The target is large ribosomal subunit protein uL18.

Target sequence: MLKKESRNELRKRKHARVRKKVFGTPERPRLCVFRSLKHIYAQIIDDTRGITLAAASTLSPEIRDRVGGKKNIEAARMVGQLIAEKAKERGITKVVFDRAGYKYHGRVAALADAAREGGLDF

Starting nanobody sequence: QWQLVESGGGLVQAGGSLRLSCTASGFTFSDNDMGWYRQTAGNEREWVAFILSDGTIYYADSVKGRFTISRDNAKNTVYLQMNSLKPEDTAVYYCATRSVYMPTRLSWGQGTPVTVSS

Co-folded model of the target and the binder:
Amino acid sequence: MLKKESRNELRKRKHARVRKKVFGTPERPRLCVFRSLKHIYAQIIDDTRGITLAAASTLSPEIRDRVGGKKNIEAARMVGQLIAEKAKERGITKVVFDRAGYKYHGRVAALADAAREGGLDF
Amino acid sequence: QWQLVESGGGLVQAGGSLRLSCTASGFTFSDNDMGWYRQTAGNEREWVAFILSDGTIYYADSVKGRFTISRDNAKNTVYLQMNSLKPEDTAVYYCATRSVYMPTRLSWGQGTPVTVSS
Repeated sequence: MLKKESRNELRKRKHARVRKKVFGTPERPRLCVFRSLKHIYAQIIDDTRGITLAAASTLSPEIRDRVGGKKNIEAARMVGQLIAEKAKERGITKVVFDRAGYKYHGRVAALADAAREGGLDF
Repeated sequence: QWQLVESGGGLVQAGGSLRLSCTASGFTFSDNDMGWYRQTAGNEREWVAFILSDGTIYYADSVKGRFTISRDNAKNTVYLQMNSLKPEDTAVYYCATRSVYMPTRLSWGQGTPVTVSS
């Protein structure tokens, strides 16, 4: 059961939980989200080959102008929409989600929700 | 700077066994996922076994029942016990790691060659 946490305590808990069942195969590759200071990234990865099958971010030309350098909830949704579109183009419909140690809240949740709305099953 | 150093490769006859080791440094080993991949000349690297930081294990179908991956966090070491070796297992074996800081990228060791003769 979750306990009341500081940021550090929560990161420790999430490291333990996030690591369960996070391995992407060709049949169900890994949708991984990560953030830098200025950008939000999503990649779909086949861990059996160690390769990225699709990628989207706030830097992607398809959305960069609409994002306008922002790293907010709406930017995260745009990345989620874009990664789902790229997945569809490559015949990918099923993924396992890797939140990479971030909480499933805010920008990470917005990206994931948009990816699901765009057709990804996870 | 981080480092992965594989050892334990060599020449072995079919049906034999080898134990590969990979010792890590320069990162927090217990929070990282570790794995083994292998590569033959002219082909892509292929996954063999993967062990998550929580101990969850995955094997490629071609090695299930023959290979065992394990980790010793106190020694910063991941192992691959390879039993019932076949000539088809001949490859360079690479240790790999995935960290929370670079969750989309595997980092690789230099590799250790394994030759299984008939």

Every complex described here is modeled, and every binding outcome is a prediction drawn from those models rather than a measurement.

## Candidate 1: Leu52Asp + Arg98Asp

Binder Leu52 grazes target residues 19 to 22. Binder Arg98 forms a salt bridge with target Asp47 and a hydrogen bond to the target's Val22 backbone, but lies near the like charges of target Arg19 and Arg30.

Note that this pair is expected to weaken the complex greatly. No reliable pose emerges. Aspartate might suit the nearby arginines, but it probably repels target Asp47.

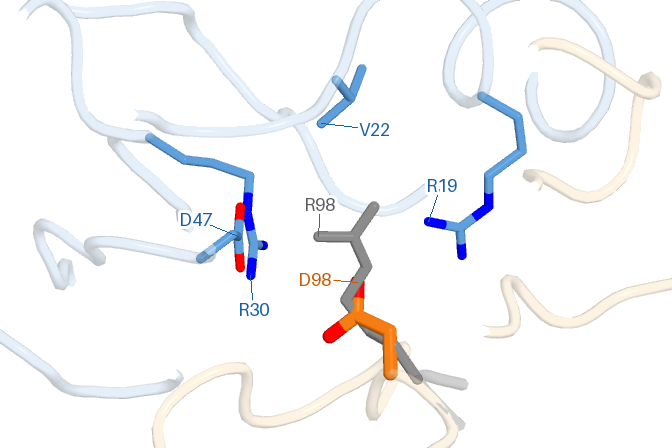
Arg98Asp near target Arg19, Val22, Arg30 and Asp47, with the old side chain gray, the new one orange and target residues blue. These views use one predicted model apiece and draw its polar contacts as dashes; the text follows the consensus of the predictions, so the two can differ.

## Candidate 2: Asp33Tyr + Arg98Tyr

Binder Asp33, in CDR1, pairs with target Arg19, while binder Arg98, in CDR3, pairs with target Asp47.

The short version: likely far worse binding. The binder cannot be placed with confidence, plausibly because neutral tyrosines replace neither salt bridge.

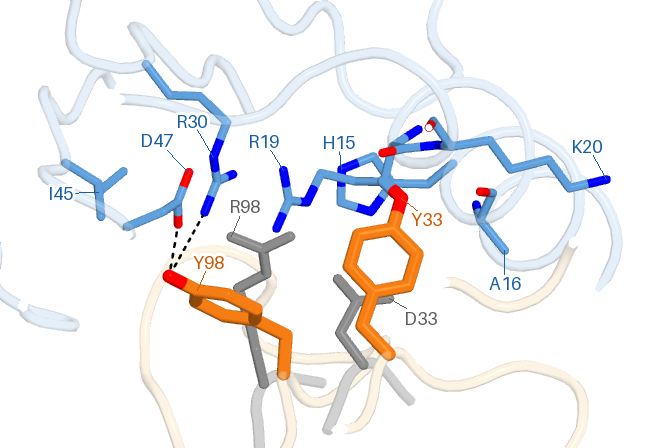
Asp33Tyr + Arg98Tyr near target Arg19, Arg30 and Asp47.

## Candidate 3: Val100Trp + Pro103Asp

In CDR3, Val100 brushes target Arg19. Binder Pro103 rests against target Cys32 and Ala100, and its backbone hydrogen-bonds to target Arg30.

When these are tried, modeled binding drops sharply, leaving no dependable pose. Added bulk and a charge at a nonpolar contact are both possible causes.

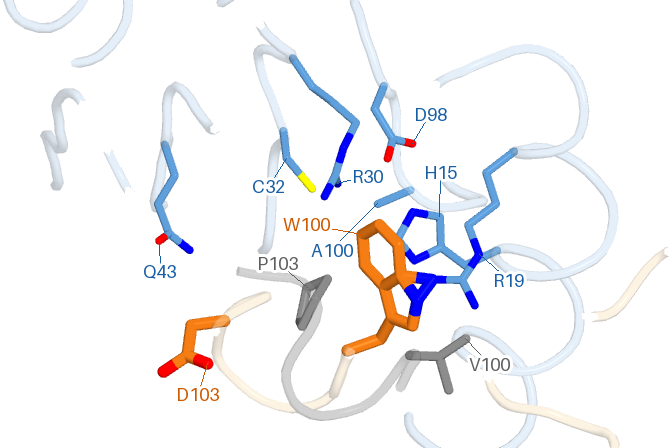
Val100Trp + Pro103Asp near target Arg19, Arg30, Cys32 and Ala100.

## Candidate 4: Phe50Trp + Asp54Leu + Arg98Ile + Thr104Ala

In CDR2, Phe50 lies against target Phe23, and Asp54 skims target Ala16 and Lys20. In CDR3, Arg98 holds target Asp47, and Thr104 meets target Cys32, Phe34, Gln43 and Ile45.

This mutant's predicted binding is greatly diminished. Its placement is uncertain, though losing the salt bridge and trimming a well-packed threonine could both contribute.

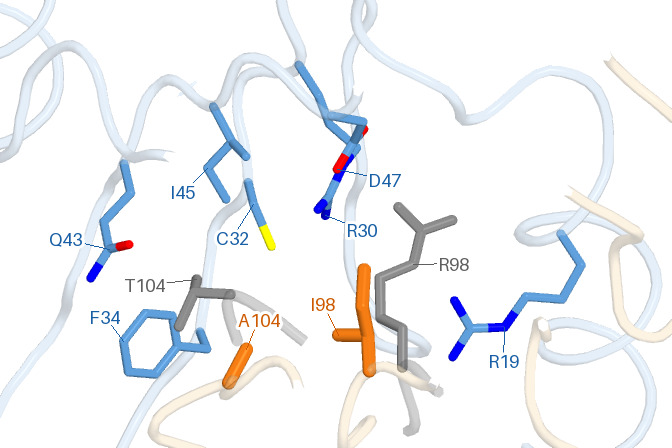
Arg98Ile + Thr104Ala near target Cys32, Phe34, Ile45 and Asp47.

## Candidate 5: Leu52Trp + Ile57Ala + Tyr58Lys + Met102Gly

Binder Leu52 only grazes the target loop at 19 to 22, and binder Tyr58 leans on target Phe23. The binder's Ile57 and Met102 have no lasting contact.

This variant's predicted affinity is higher than the starting design's, and all four substitutions carry forward. Binder Trp52 covers target Lys21, Val22 and Phe23, while binder Lys58 keeps the Phe23 contact. The pose shifts: binder Asp54 gains a salt bridge to target Lys21, and binder Tyr37 and Val100 settle against target Arg49 and Arg19, respectively. Binder Pro103 loses its earlier contacts. The broad indole ring probably fits the loop better than leucine, but its effect is not isolated.

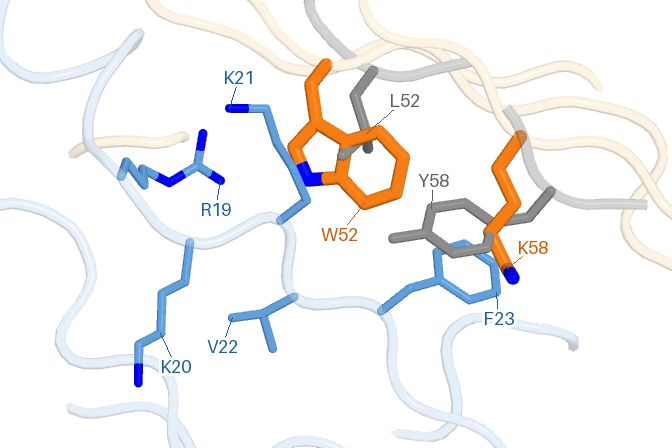
Leu52Trp + Tyr58Lys near target Lys21, Val22 and Phe23.

## Candidate 6: Trp52Glu + Val100Glu + Gly102Leu + Leu106Glu

Binder Trp52 covers target residues 21 to 23. In CDR3, Val100 contacts target Arg19, Gly102 brushes target Phe34, and Leu106 sits on target Gly50.

With these substitutions in place, predicted binding falls steeply and no convincing pose remains. Despite the target's many basic residues, glutamates seem to be poor replacements for nonpolar packing.

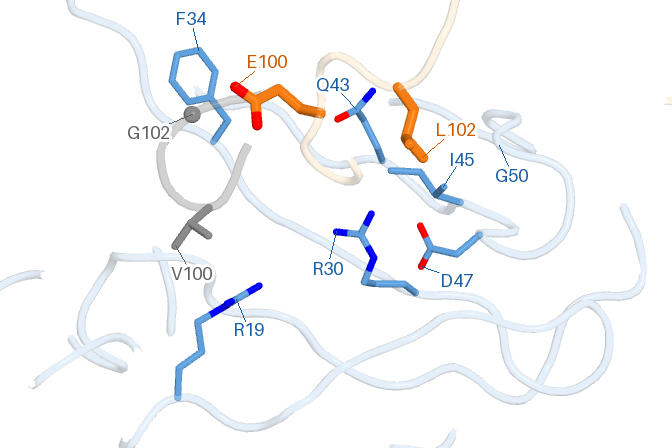
Val100Glu + Gly102Leu near target Arg19, Arg30 and Phe34.

## Candidate 7: Arg98Trp + Gly102Ile

Binder Arg98 links target Asp47 and the Val22 backbone, and binder Gly102 just reaches target Phe34.

This pair is expected to weaken the complex. Binder Trp98 meets target Ile45 and binder Ile102 meets target Phe34. However, binder Asp33 and Val100 let go of target Arg19, and binder Thr104 loses a hydrogen bond to target Arg30. The new packing apparently does not repay these losses.

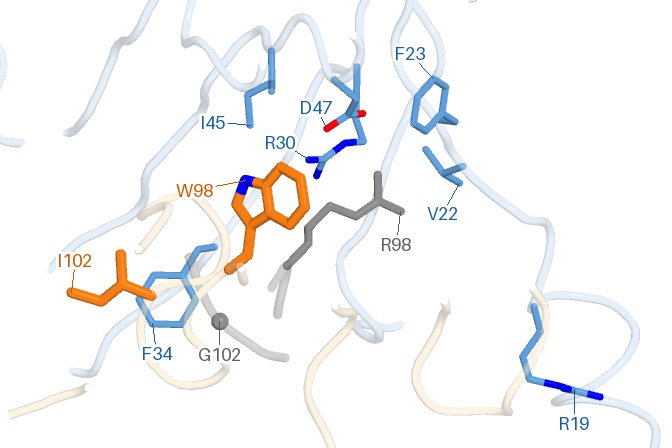
Arg98Trp + Gly102Ile near target Phe34, Ile45 and Asp47.

## Candidate 8: Trp52Leu + Gly102Ala

Binder Trp52, on target residues 21 to 23, returns to leucine, and binder Gly102, beside target Phe34, gains a methyl group.

In short, binding is predicted to be far worse, with no trustworthy pose. Losing the ring is a plausible cause. Yet the starting design docks with leucine, so the alanine or the other inherited substitutions probably matter too.

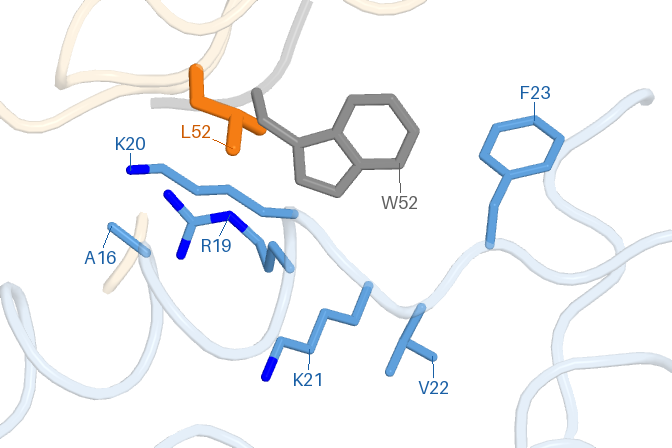
Trp52Leu near target Lys21, Val22 and Phe23.

## Candidate 9: Trp52Met + Ser53Asp + Arg98Lys + Val100Leu

Binder Trp52 lies on the target loop, and its neighbor Ser53 skims target Ala16 and Arg19. Binder Arg98 and Val100 engage target Asp47 and Arg19, respectively.

On trying these, modeled binding drops a long way, and the pose is unresolved. Lysine keeps the charge but lacks arginine's spread of hydrogen-bond donors, which is one possible cause among four.

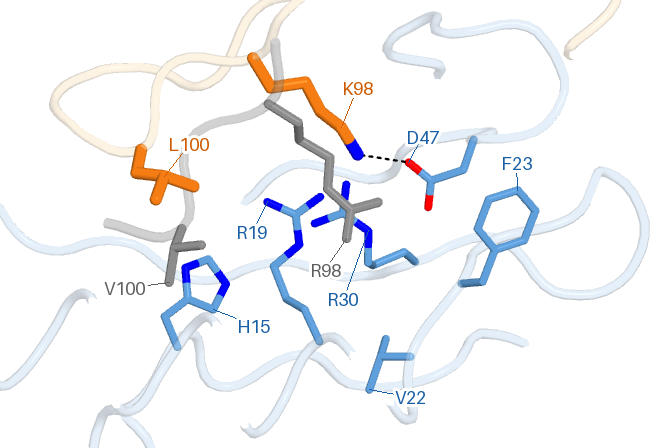
Arg98Lys + Val100Leu near target Arg19, Val22 and Asp47.

## Candidate 10: Phe50Leu + Asp54Asn

Binder Phe50 touches target Phe23, and binder Asp54 forms a salt bridge with target Lys21.

The mutant's predicted binding is roughly preserved, and neither substitution is kept. Binder Leu50 still reaches target Phe23, while binder Asn54 only brushes target Ala16 and Arg19. Binder Arg98 adds packing against target Asp47, and binder Thr104 loses its bond to target Arg30. Neither the ring at binder position 50 nor this salt bridge appears essential.

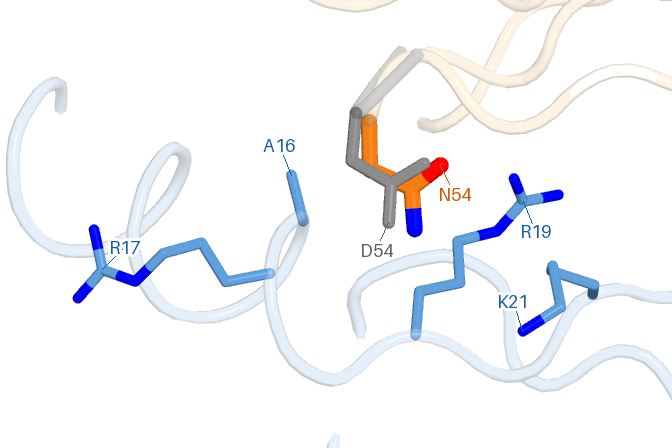
Asp54Asn near target Ala16, Arg19 and Lys21.

## Candidate 11: Asn32Tyr + Trp52Phe

Asn32, in CDR1, has no stable partner, whereas binder Trp52 spans target Lys21, Val22 and Phe23.

Computed affinity is lower than that of the best design so far. Binder Tyr32 finds no partner either, and binder Phe52 keeps target Lys21 and Val22 but misses Phe23. The smaller ring's shorter reach may outweigh new packing by binder Arg98 on target Asp47 and binder Trp108 on target Gly50.

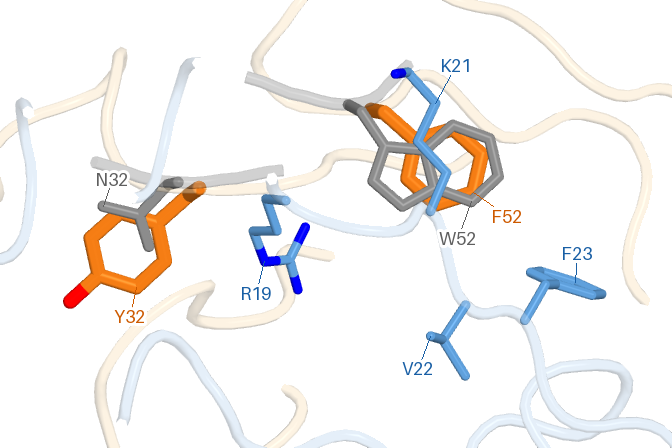
Asn32Tyr + Trp52Phe with target Lys21, Val22 and Phe23.

## Candidate 12: Arg98Glu + Tyr101Ile + Gly102His + Thr104Met

All four sit in CDR3. Arg98 pairs with target Asp47, Tyr101 touches target Lys12, and Gly102 grazes target Phe34. Binder Thr104 hydrogen-bonds to target Arg30 and Gln43 and lies against Ile45.

With these in place, predicted binding falls. Binder Glu98 forms a salt bridge with target Arg30, and binder Met104 meets target Cys32, Phe34 and Gln43, while binder Ile101 and His102 make little or no contact. Binder Asp33 and Val100 release target Arg19. The new charge pair seems insufficient to replace the old network.

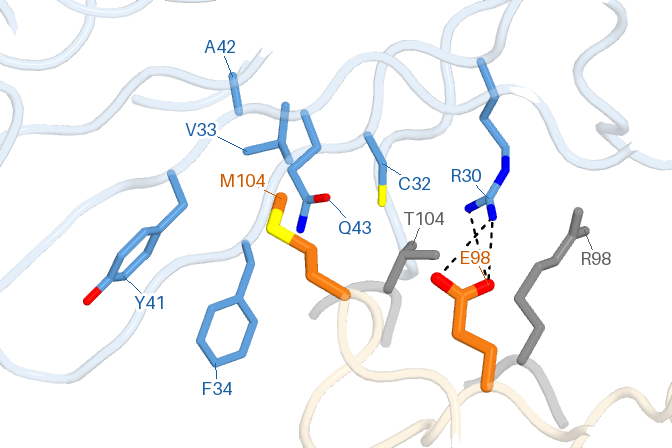
Arg98Glu + Thr104Met near target Arg30, Cys32, Phe34 and Gln43.

## Candidate 13: Trp52Arg + Ser99Thr

Binder Trp52 rests on target residues 21 to 23, while Ser99, in CDR3, makes no consistent contact.

Note that this pair is expected to weaken the complex severely. No clear pose is found. Arginine may both forfeit the ring's packing and repel target Lys21.

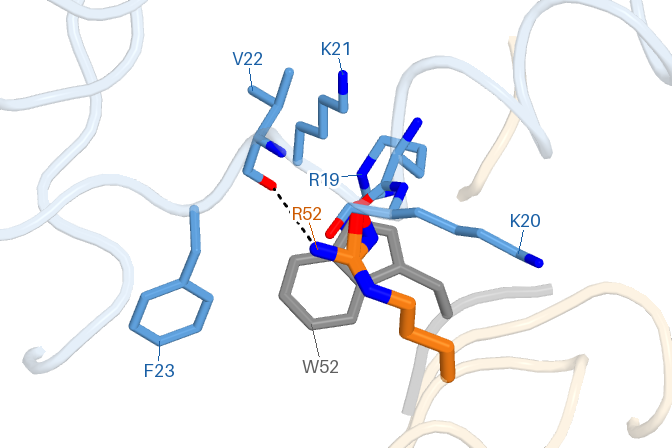
Trp52Arg near target Arg19, Lys21 and Phe23.

## Candidate 14: Asn32Arg + Thr104Gln

Binder Asn32 lacks a steady partner. Binder Thr104 hydrogen-bonds to target Arg30 and, through its backbone, to target Gln43, and also touches target Ile45.

The short version: binding is predicted to improve, and both substitutions carry forward. Binder Arg32 makes no lasting contact, binder Gln104 only brushes target Gln43 and Thr52, and binder Asp33 and Val100 lose target Arg19. These contacts do not explain the gain.

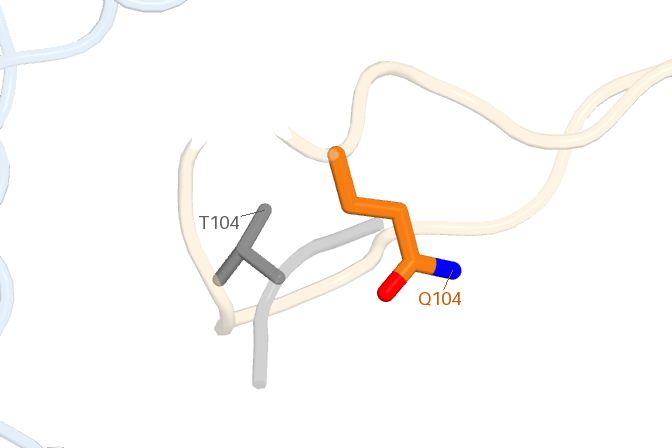
Thr104Gln, with no target residue close enough to be drawn.

## Candidate 15: Tyr101Gln + Arg105Glu

In CDR3, Tyr101 now lies against target Phe34, and Arg105 has no regular contact.

When this pair is tried, modeled binding rises, and both substitutions are kept. Binder Gln101 hydrogen-bonds to the backbone of target Ala100 and nestles against target Ala100 and Tyr102. Binder Glu105 hydrogen-bonds to target Gln43 and Thr52. These polar contacts probably secure CDR3, though their separate shares are unknown.

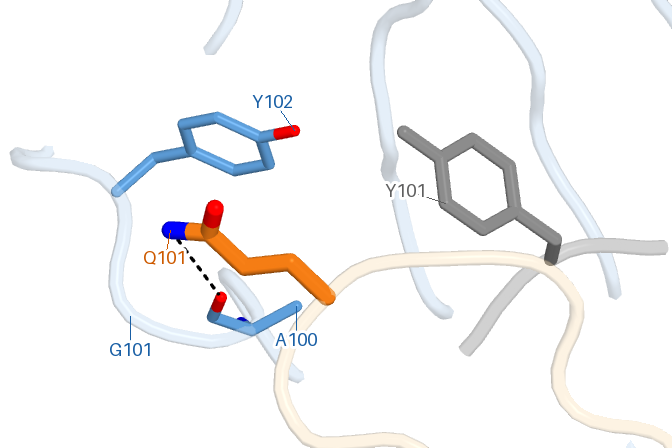
Tyr101Gln near target Ala100, Gly101 and Tyr102.

## Candidate 16: Trp52Gln + Arg98Ser

Binder Trp52 still covers target residues 21 to 23, and binder Arg98 contacts target Val22, Arg30 and Asp47.

This mutant's predicted binding is much diminished, and no credible pose appears. The smaller polar side chains presumably supply neither the broad packing nor the salt bridge.

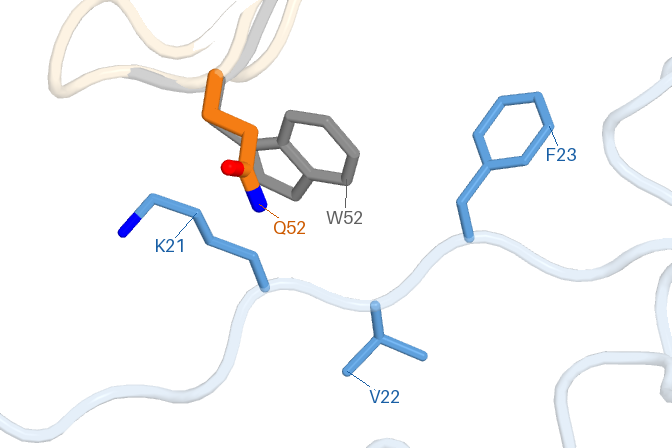
Trp52Gln near target Lys21, Val22 and Phe23.

## Candidate 17: Trp52Met + Thr56Asp + Val100Ile + Gly102Tyr

In CDR2, Trp52 and Thr56 both touch target Lys21. Binder Val100 skims target Arg19 and Ala100, and binder Gly102 skims target Phe34 and Gln43.

The variant's computed affinity is far below that of the best design so far, and its pose is uncertain. Flexible methionine may replace the flat indole poorly, and tyrosine may crowd CDR3.

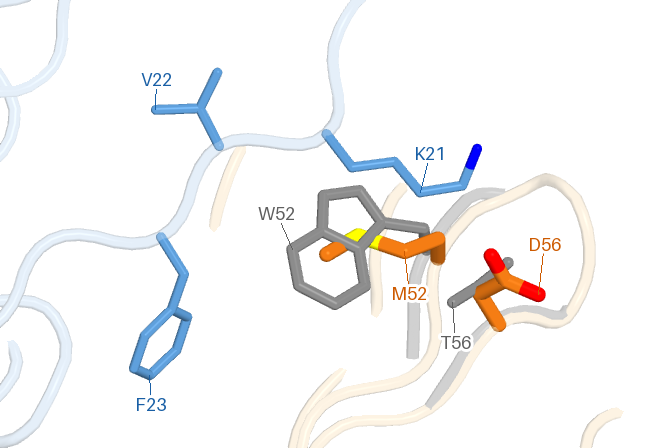
Trp52Met + Thr56Asp near target Lys21, Val22 and Phe23.

## What the predictions favor

The best design overall is candidate 15, which has a confidently modeled interface and is predicted to bind far better than the start. It carries Asn32Arg + Leu52Trp + Ile57Ala + Tyr58Lys + Tyr101Gln + Met102Gly + Thr104Gln + Arg105Glu.

Final sequence: QWQLVESGGGLVQAGGSLRLSCTASGFTFSDRDMGWYRQTAGNEREWVAFIWSDGTAKYADSVKGRFTISRDNAKNTVYLQMNSLKPEDTAVYYCATRSVQGPQELSWGQGTPVTVSS

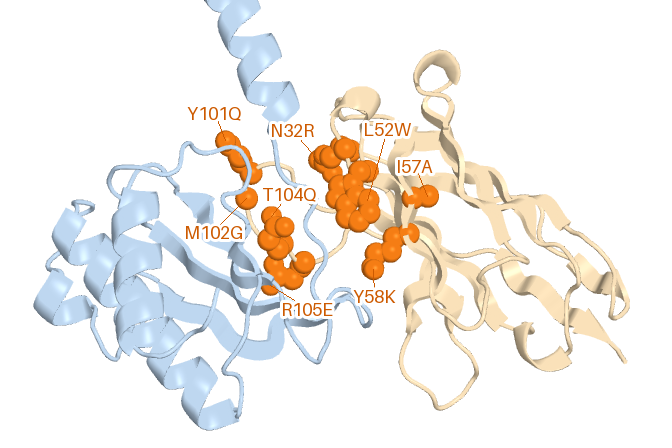
The final complex, with the target pale blue, the binder pale orange and side chains that differ from the start as orange spheres.

The predictions favor broad packing around the target loop from Lys21 to Phe23. Tryptophan at binder position 52 spans it, and binder Trp47, Phe50 and Lys58 gather around target Phe23, with leucine apparently tolerated at 50. The framework also takes part: binder Tyr37 and Trp47 hydrogen-bond to the backbones of target Asp47 and Thr48, respectively, and binder Glu44 pairs with target Arg49.

In CDR3, they favor arginine at 98, joining target Asp47 and the Val22 backbone despite the positive charge nearby, and hydrogen-bonding side chains at 101, 104 and 105. In the final complex, binder Gln104 bonds to target Arg30 and Gln43 and lies against target Cys32 and Ile45. Binder Pro103 and Leu106 add nonpolar contacts with target Phe34 and Gly50, respectively.

The predictions argue against replacing binder Trp52, Arg98 or Gly102. Every candidate that does so fares worse, although none changes these residues alone. They also discourage adding acidic residues merely because the target is basic: the one added acid that is kept, binder Glu105, finds specific partners at a position that had no steady contact to lose.